# A nanobody against an ABM domain protein

The surface this nanobody covers, on an ABM domain-containing protein from Acidimicrobiales, combines an alanine-rich helical face, the loop that follows it and hydrophobic side chains from nearby strands. Every structure and outcome described here is computed, not measured.

The target: MGFIQVLEIKTSNYGEFEALHEQWLAETTGTRTVVSERICRDRDQPDTYVVIVEFPSYEEAMKNNDLPATATIADGMAAIADQPPTFRNLDLIRTD

The starting nanobody: QVQLQQSGGGLVQAGGSLRLSCAASGRDFWKYIVGWFRQAPGKEREFVGGIRAFLNRTTYADSVRGRFTISRDDAKATVYLQMNSLKPEDTAVYYCATRRASGDGSFPSSGMIWGQGTQVTVSS

Folding the sequences together gives this model.
Amino acid sequence: MGFIQVLEIKTSNYGEFEALHEQWLAETTGTRTVVSERICRDRDQPDTYVVIVEFPSYEEAMKNNDLPATATIADGMAAIADQPPTFRNLDLIRTD
Amino acid sequence: QVQLQQSGGGLVQAGGSLRLSCAASGRDFWKYIVGWFRQAPGKEREFVGGIRAFLNRTTYADSVRGRFTISRDDAKATVYLQMNSLKPEDTAVYYCATRRASGDGSFPSSGMIWGQGTQVTVSS
Repeated sequence: MGFIQVLEIKTSNYGEFEALHEQWLAETTGTRTVVSERICRDRDQPDTYVVIVEFPSYEEAMKNNDLPATATIADGMAAIADQPPTFRNLDLIRTD
Repeated sequence: QVQLQQSGGGLVQAGGSLRLSCAASGRDFWKYIVGWFRQAPGKEREFVGGIRAFLNRTTYADSVRGRFTISRDDAKATVYLQMNSLKPEDTAVYYCATRRASGDGSFPSSGMIWGQGTQVTVSS
């Protein structure tokens, strides 16, 4: 079915995070494999953002990870993160 | 500033394996990208492979793809190069190099801090 990747990043620099994301969108138009993406601010943890990304499959997510622009945004996120970001790789097993 | 200390290496027969280590001093090593390079006598230094700051994305030169694996342990501030199915043409001095990740950098990029080098010799 589908595949979900959940990224958590702690940063006091959301503006730079947004700029990196906008650059990634521009550079990956037509090539990215993302079905949908939601960027959330954690209500209970300061400077904490959660990105929920849906892909058609694990294999498609790995293609997306291999895009050159994805390496660029990953490096940029490391530069602004206050702690190591975390990832969860999730198989979508049910949608209601 | 980050400083790198390499270890591992030595003499091994063709078909064998070695693991090289590259230990960093300094803070926040998880923010750094690391590349492995090698230089055989009389040849130009060449890129072997590298690992990014997070997502642990790795990239390999075609000559080592499928045989070499790069991993990192940020708690120990260490990057490893696992070399399997070694061939005589893998004989070289191996260097690790690092820099802080940036949003506009590509891998590998200029401004690297280099380790001291480790000899790897593969006999037939």

Numbering runs sequentially along each chain, not by an antibody scheme. Each step makes swaps in the incumbent, the best nanobody so far.

## The target's helix and adjoining hydrophobic patch

What happens with Ile33Leu and Phe54Gly, when Ile33 grazes target Asp75 and Phe54, in CDR2, rests against target Leu7, Ala74, Met77, Pro85 and Phe87?

The variant ranks far worse, with no reliable pose. Glycine probably leaves the hydrophobic patch uncovered, though the two swaps are not tested separately.

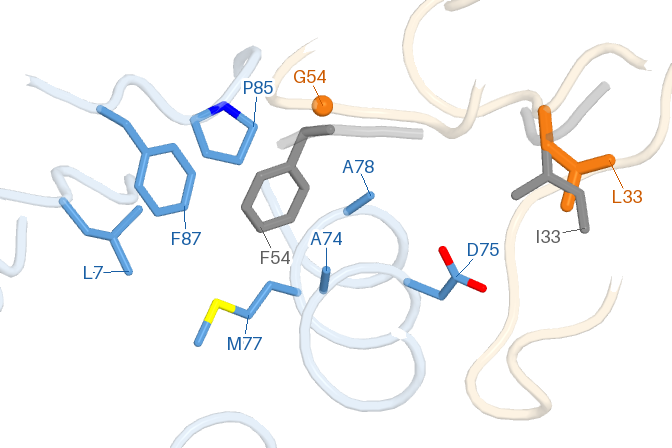
Phe54Gly and Ile33Leu, with old side chains gray, new ones orange and target residues, including Asp75, Met77 and Phe87, blue. Each close-up shows one of several predicted models, with close polar atoms joined by dashes; the description keeps to bonds found in a majority of the models.

How do Arg52Gln and Ser102Ala fare, given that Arg52 forms a salt bridge with target Asp75 and Ser102 brushes target Asp75 and Ala79?

The ranking hardly moves, and the incumbent stays. Gln52 hydrogen-bonds to target Asp75 and the Ala71 backbone, and the binder's Gly103 backbone also reaches Asp75. These bonds may offset the lost salt bridge.

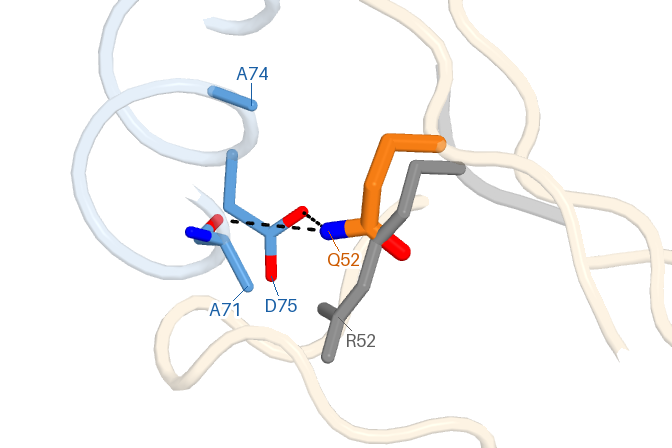
Arg52Gln beside target Ala71, Ala74 and Asp75.

What if Ser102His accompanies Lys31Tyr, replacing a CDR1 lysine that hydrogen-bonds to the backbone of target Ala78, Ala79 and Ala81?

This step ranks far worse and cannot be placed with confidence. Lysine suits the exposed carbonyls at a helix's end, and tyrosine probably cannot stand in, although histidine may also contribute.

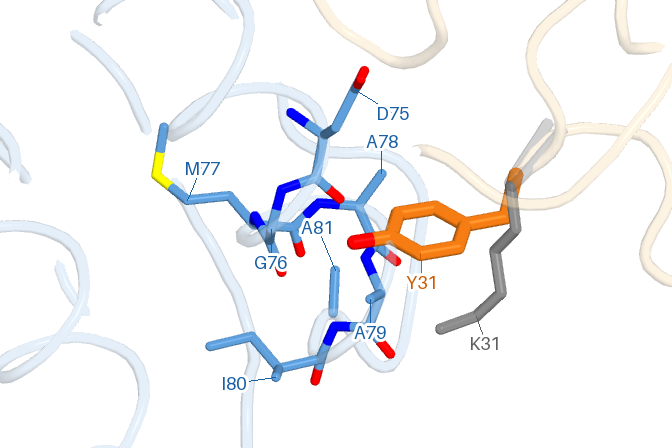
Lys31Tyr, laid onto the incumbent's pose, near target Ala78, Ala79 and Ala81.

What comes of Ala101Glu and Ser102Tyr in CDR3, where Ala101 lies against target Asp75 and Ser102 only skims it?

The pair ranks far worse, leaving the pose uncertain. An acid beside Asp75 could be repelled, and tyrosine could crowd the helix.

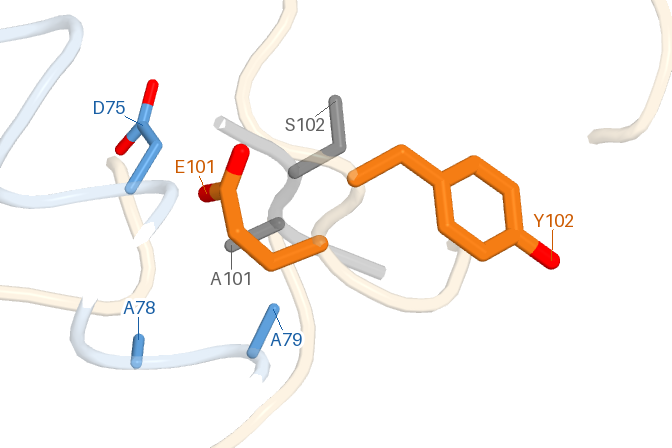
Ala101Glu and Ser102Tyr with target Asp75, Ala78 and Ala79.

Binder Trp30 covers target Ala81, Gln83, Pro84 and Pro85, beside the patch under Phe54, so what do Trp30Gln and Phe54Ile do?

They rank far worse, and no dependable complex emerges. Losing both rings probably removes much of the hydrophobic packing.

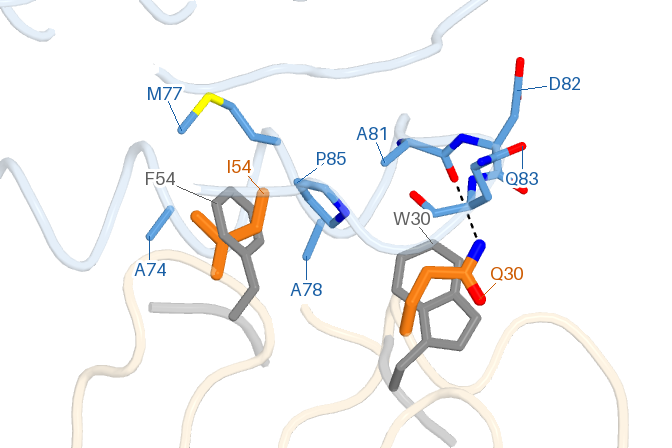
Phe54Ile and Trp30Gln near target Met77, Ala81, Gln83 and Pro85.

How about Ala101Ser with Ser102Ala, at the two positions that meet target Asp75 firmly and faintly, respectively?

The design ranks worse. Ser101 gains a hydrogen bond to Asp75, but binder Arg52 loses its salt bridge and Lys31 lets go of target Ala78 and Ala81. The new bond seems to cost more than it brings.

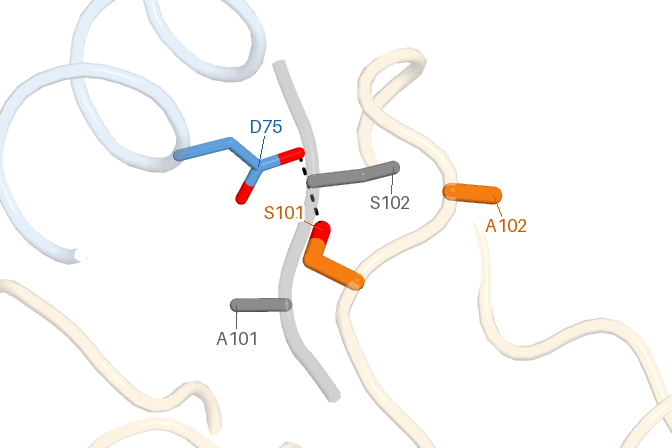
Ala101Ser and Ser102Ala at target Asp75, with the old binder laid onto the new pose.

What follows from Trp30Val and Ser102Tyr, exchanging the ring on the target's loop and the serine at the edge of Asp75?

The result ranks far worse, without a trustworthy pose. Valine may be too small to cover the loop, but Ser102Tyr also appears in an earlier losing step and could be responsible.

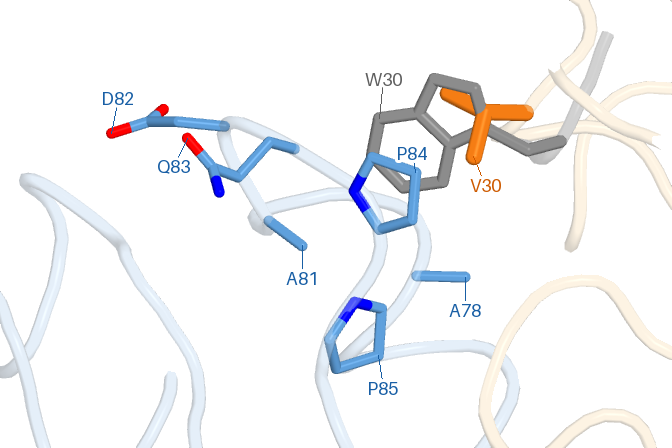
Trp30Val beside target Ala78 and the loop from Ala81 to Pro85.

Where do Leu55Asp and Ser102Asn lead, when Leu55 touches target Ala74 and Phe87 and Ser102 has little hold on the helix?

This design ranks far better and becomes the incumbent, carrying both swaps forward. Asp55 still touches Phe87, and the Asn102 backbone hydrogen-bonds to target Asp75. Binder Arg52 trades its salt bridge for a bond to the target's Asn65 backbone and contact with Ala71 and Ala74. The rearrangement may let CDR3 hold Asp75 more closely, though neither swap can claim the gain alone.

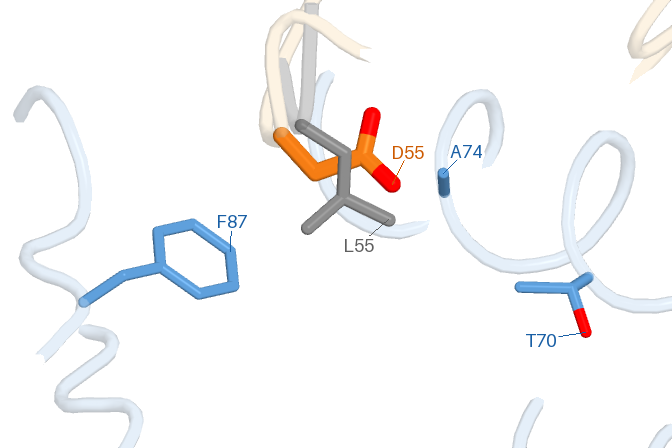
Leu55Asp with target Thr70, Ala74 and Phe87.

## Around the target's Asp66 and Asp75

What is the effect of Arg57Tyr and Ala101Glu, now that Arg57 touches target Asn65 and pairs with Asp66, while Ala101 sits on target Asp75 and Ala78?

The variant ranks far worse. Tyr57 lies against target Met62, Asn65 and Asp66 and hydrogen-bonds to Asp66, but Glu101 presses on Asp75, and binder Lys31 loses its bonds to target Ala79 and Ala81. Glutamate, present in an earlier loss too, is the likelier cause.

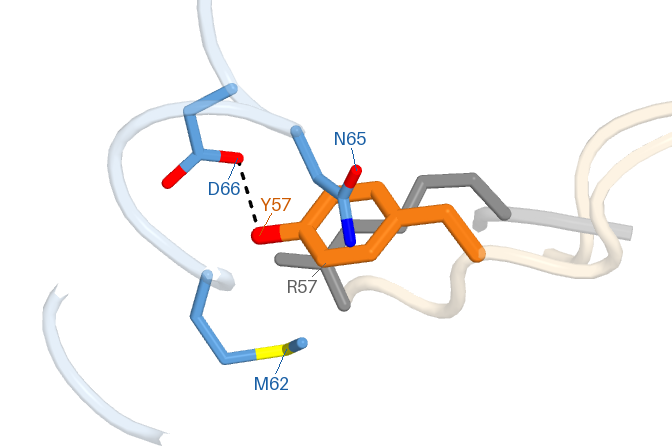
Arg57Tyr beside target Met62, Asn65 and Asp66.

With binder Lys31 bonded to the helix's end and Arg99 salt-bridged to target Asp75, how do Lys31Arg and Arg99Tyr compare?

They rank far worse, and their placement is unreliable. Tyrosine cannot form the salt bridge, and arginine may fit the carbonyls less neatly than lysine despite sharing its charge.

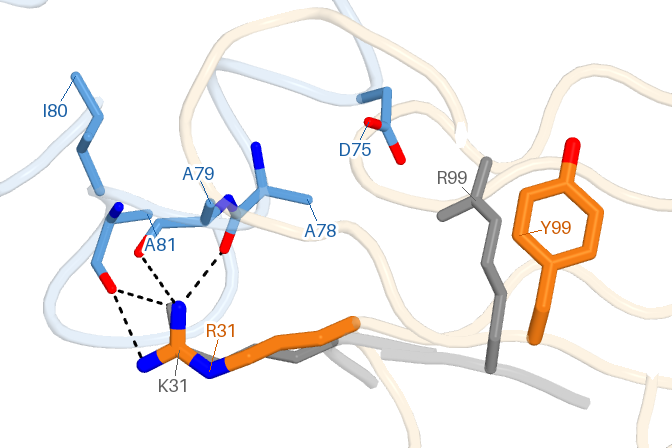
Lys31Arg and Arg99Tyr near target Asp75, Ala78, Ala79 and Ala81.

What about Ile33Asp and Asp104Gly, where Ile33 just reaches target Asp75 and the Asp104 backbone hydrogen-bonds to it?

The ranking is far worse, with no convincing pose. Asp33 would put like charges close together, and glycine may loosen CDR3.

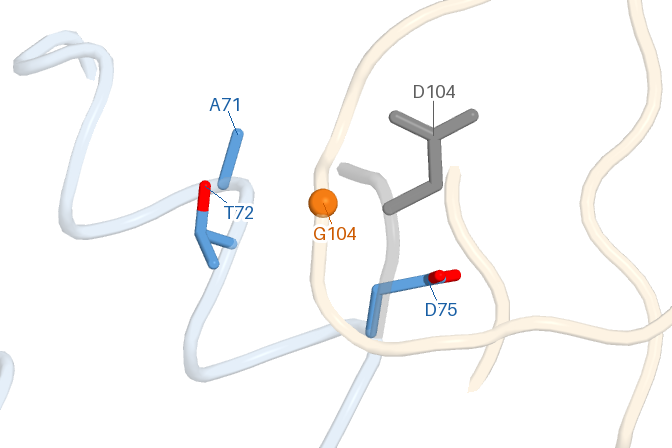
Asp104Gly, laid onto the incumbent's pose, with target Ala71, Thr72 and Asp75.

## CDR2 and the length of CDR3

How does the design respond to Pro108Asp and Ser109Pro, at positions with no lasting contact with the target?

It ranks better, and both swaps join the incumbent. Neither new residue makes steady contact, so the contacts do not explain the gain. Moving the proline might favor a useful loop shape.

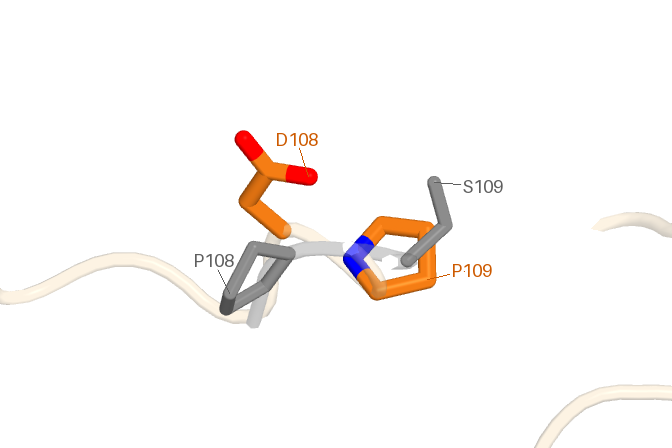
Pro108Asp and Ser109Pro, with no target residue near enough to draw.

What do Asp55Lys and Gly105Arg bring, when Asp55 touches target Phe87 and the Gly105 backbone bonds to target Asp75?

This step ranks far worse. Lys55 adds a hydrogen bond to target Gln5, while Arg105 meets target Pro68 and Ala71 and bonds to Thr72. However, position 105 releases Asp75, and binder Arg52 returns to its old salt bridge. Undoing the earlier rearrangement plausibly outweighs the added contacts.

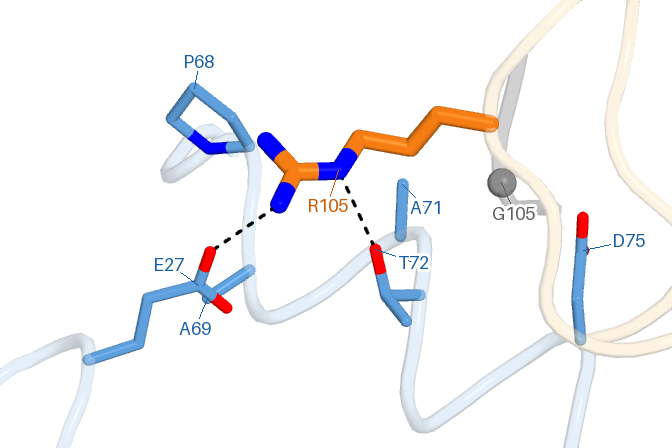
Gly105Arg among target Pro68, Ala71, Thr72 and Asp75.

How does Arg52Gln do alongside Asn102Thr, now that Arg52 spans target Asn65, Ala71 and Ala74 and the Asn102 backbone holds Asp75?

Together they rank far worse. Gln52 retains only Ala71, and although Thr102 keeps the backbone bond, binder Asp104 now sits close to the like-charged Asp75. Glutamine's earlier tolerance suggests either that Arg52 matters more in its new position or that threonine disturbs the loop.

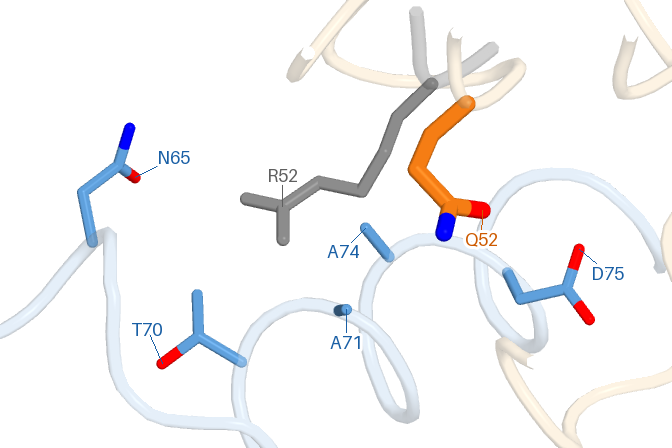
Arg52Gln with target Asn65, Ala71, Ala74 and Asp75.

What results from Phe54Ile and Asn102Tyr, with Phe54 filling the hydrophobic patch, now including target Ile9 and Ala78, and Asn102 bonded to Asp75?

The variant ranks far worse and finds no credible pose. Isoleucine may underfill the patch, or tyrosine may crowd CDR3. Each also appears in earlier losses.

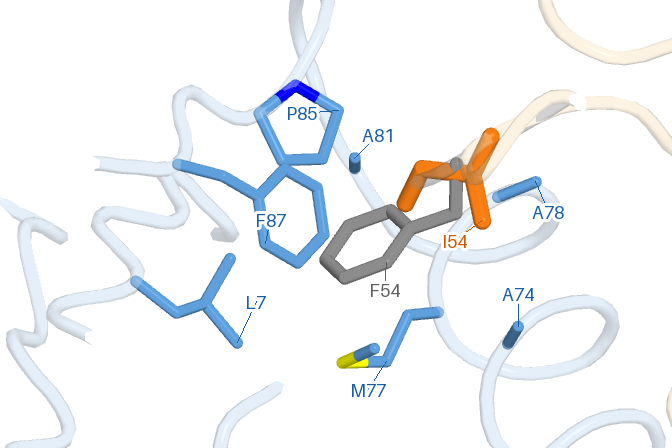
Phe54Ile among target Leu7, Ala74, Met77, Pro85 and Phe87.

What happens with Arg57Trp and Gly111Leu, where Arg57 forms a salt bridge with target Asp66 and Gly111 has no stable partner on the target?

The design ranks better and takes over as incumbent. Trp57 spreads across target Met62, Asn65 and Asp66 and hydrogen-bonds to Asp66, while Leu111 makes no lasting contact. Broader packing may explain the gain, which would fit if glutamate caused the loss in the similar Tyr57 design. An indirect effect of Leu111 remains possible.

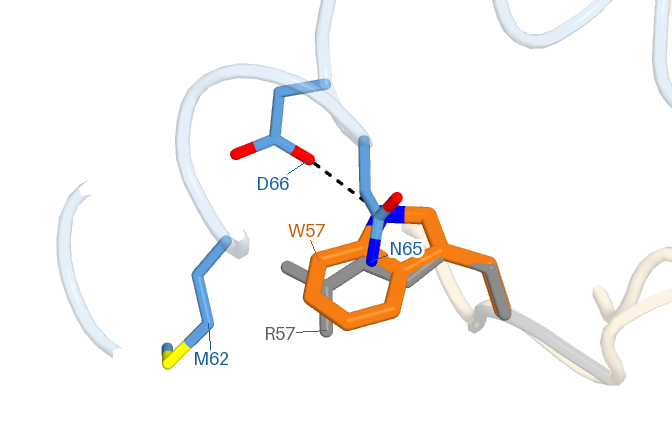
Arg57Trp beside target Met62, Asn65 and Asp66.

## The whole interface

The best design carries Leu55Asp, Arg57Trp, Ser102Asn, Pro108Asp, Ser109Pro and Gly111Leu. It ranks far better than the start, and its interface is predicted with confidence.

Its sequence: QVQLQQSGGGLVQAGGSLRLSCAASGRDFWKYIVGWFRQAPGKEREFVGGIRAFDNWTTYADSVRGRFTISRDDAKATVYLQMNSLKPEDTAVYYCATRRANGDGSFDPSLMIWGQGTQVTVSS

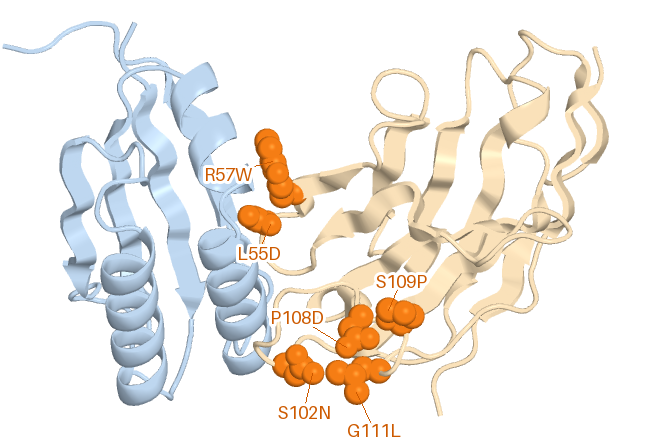
The final complex, with the target pale blue, the binder pale orange and side chains that differ from the start as orange spheres.

The predictions favor a binder with aromatic rings on the target's nonpolar surfaces: Phe54 in the patch around Met77 and Phe87, Trp30 on the loop through Pro85, and Trp57 by Met62 and Asp66. They also favor Lys31 at the helix's end and Arg52 reaching the target's Asn65 backbone. Target Asp75 is the polar center, held by binder Arg99 and the backbone from Asn102 to Gly105, with small side chains at 101 and 105.

Since all swaps come in pairs, the cautions are inferences. The predictions disfavor smaller side chains at binder positions 30 and 54, acids at 33 or 101 near target Asp75, bulky rings at 102, and new contacts gained at the expense of CDR3's backbone hydrogen bonds.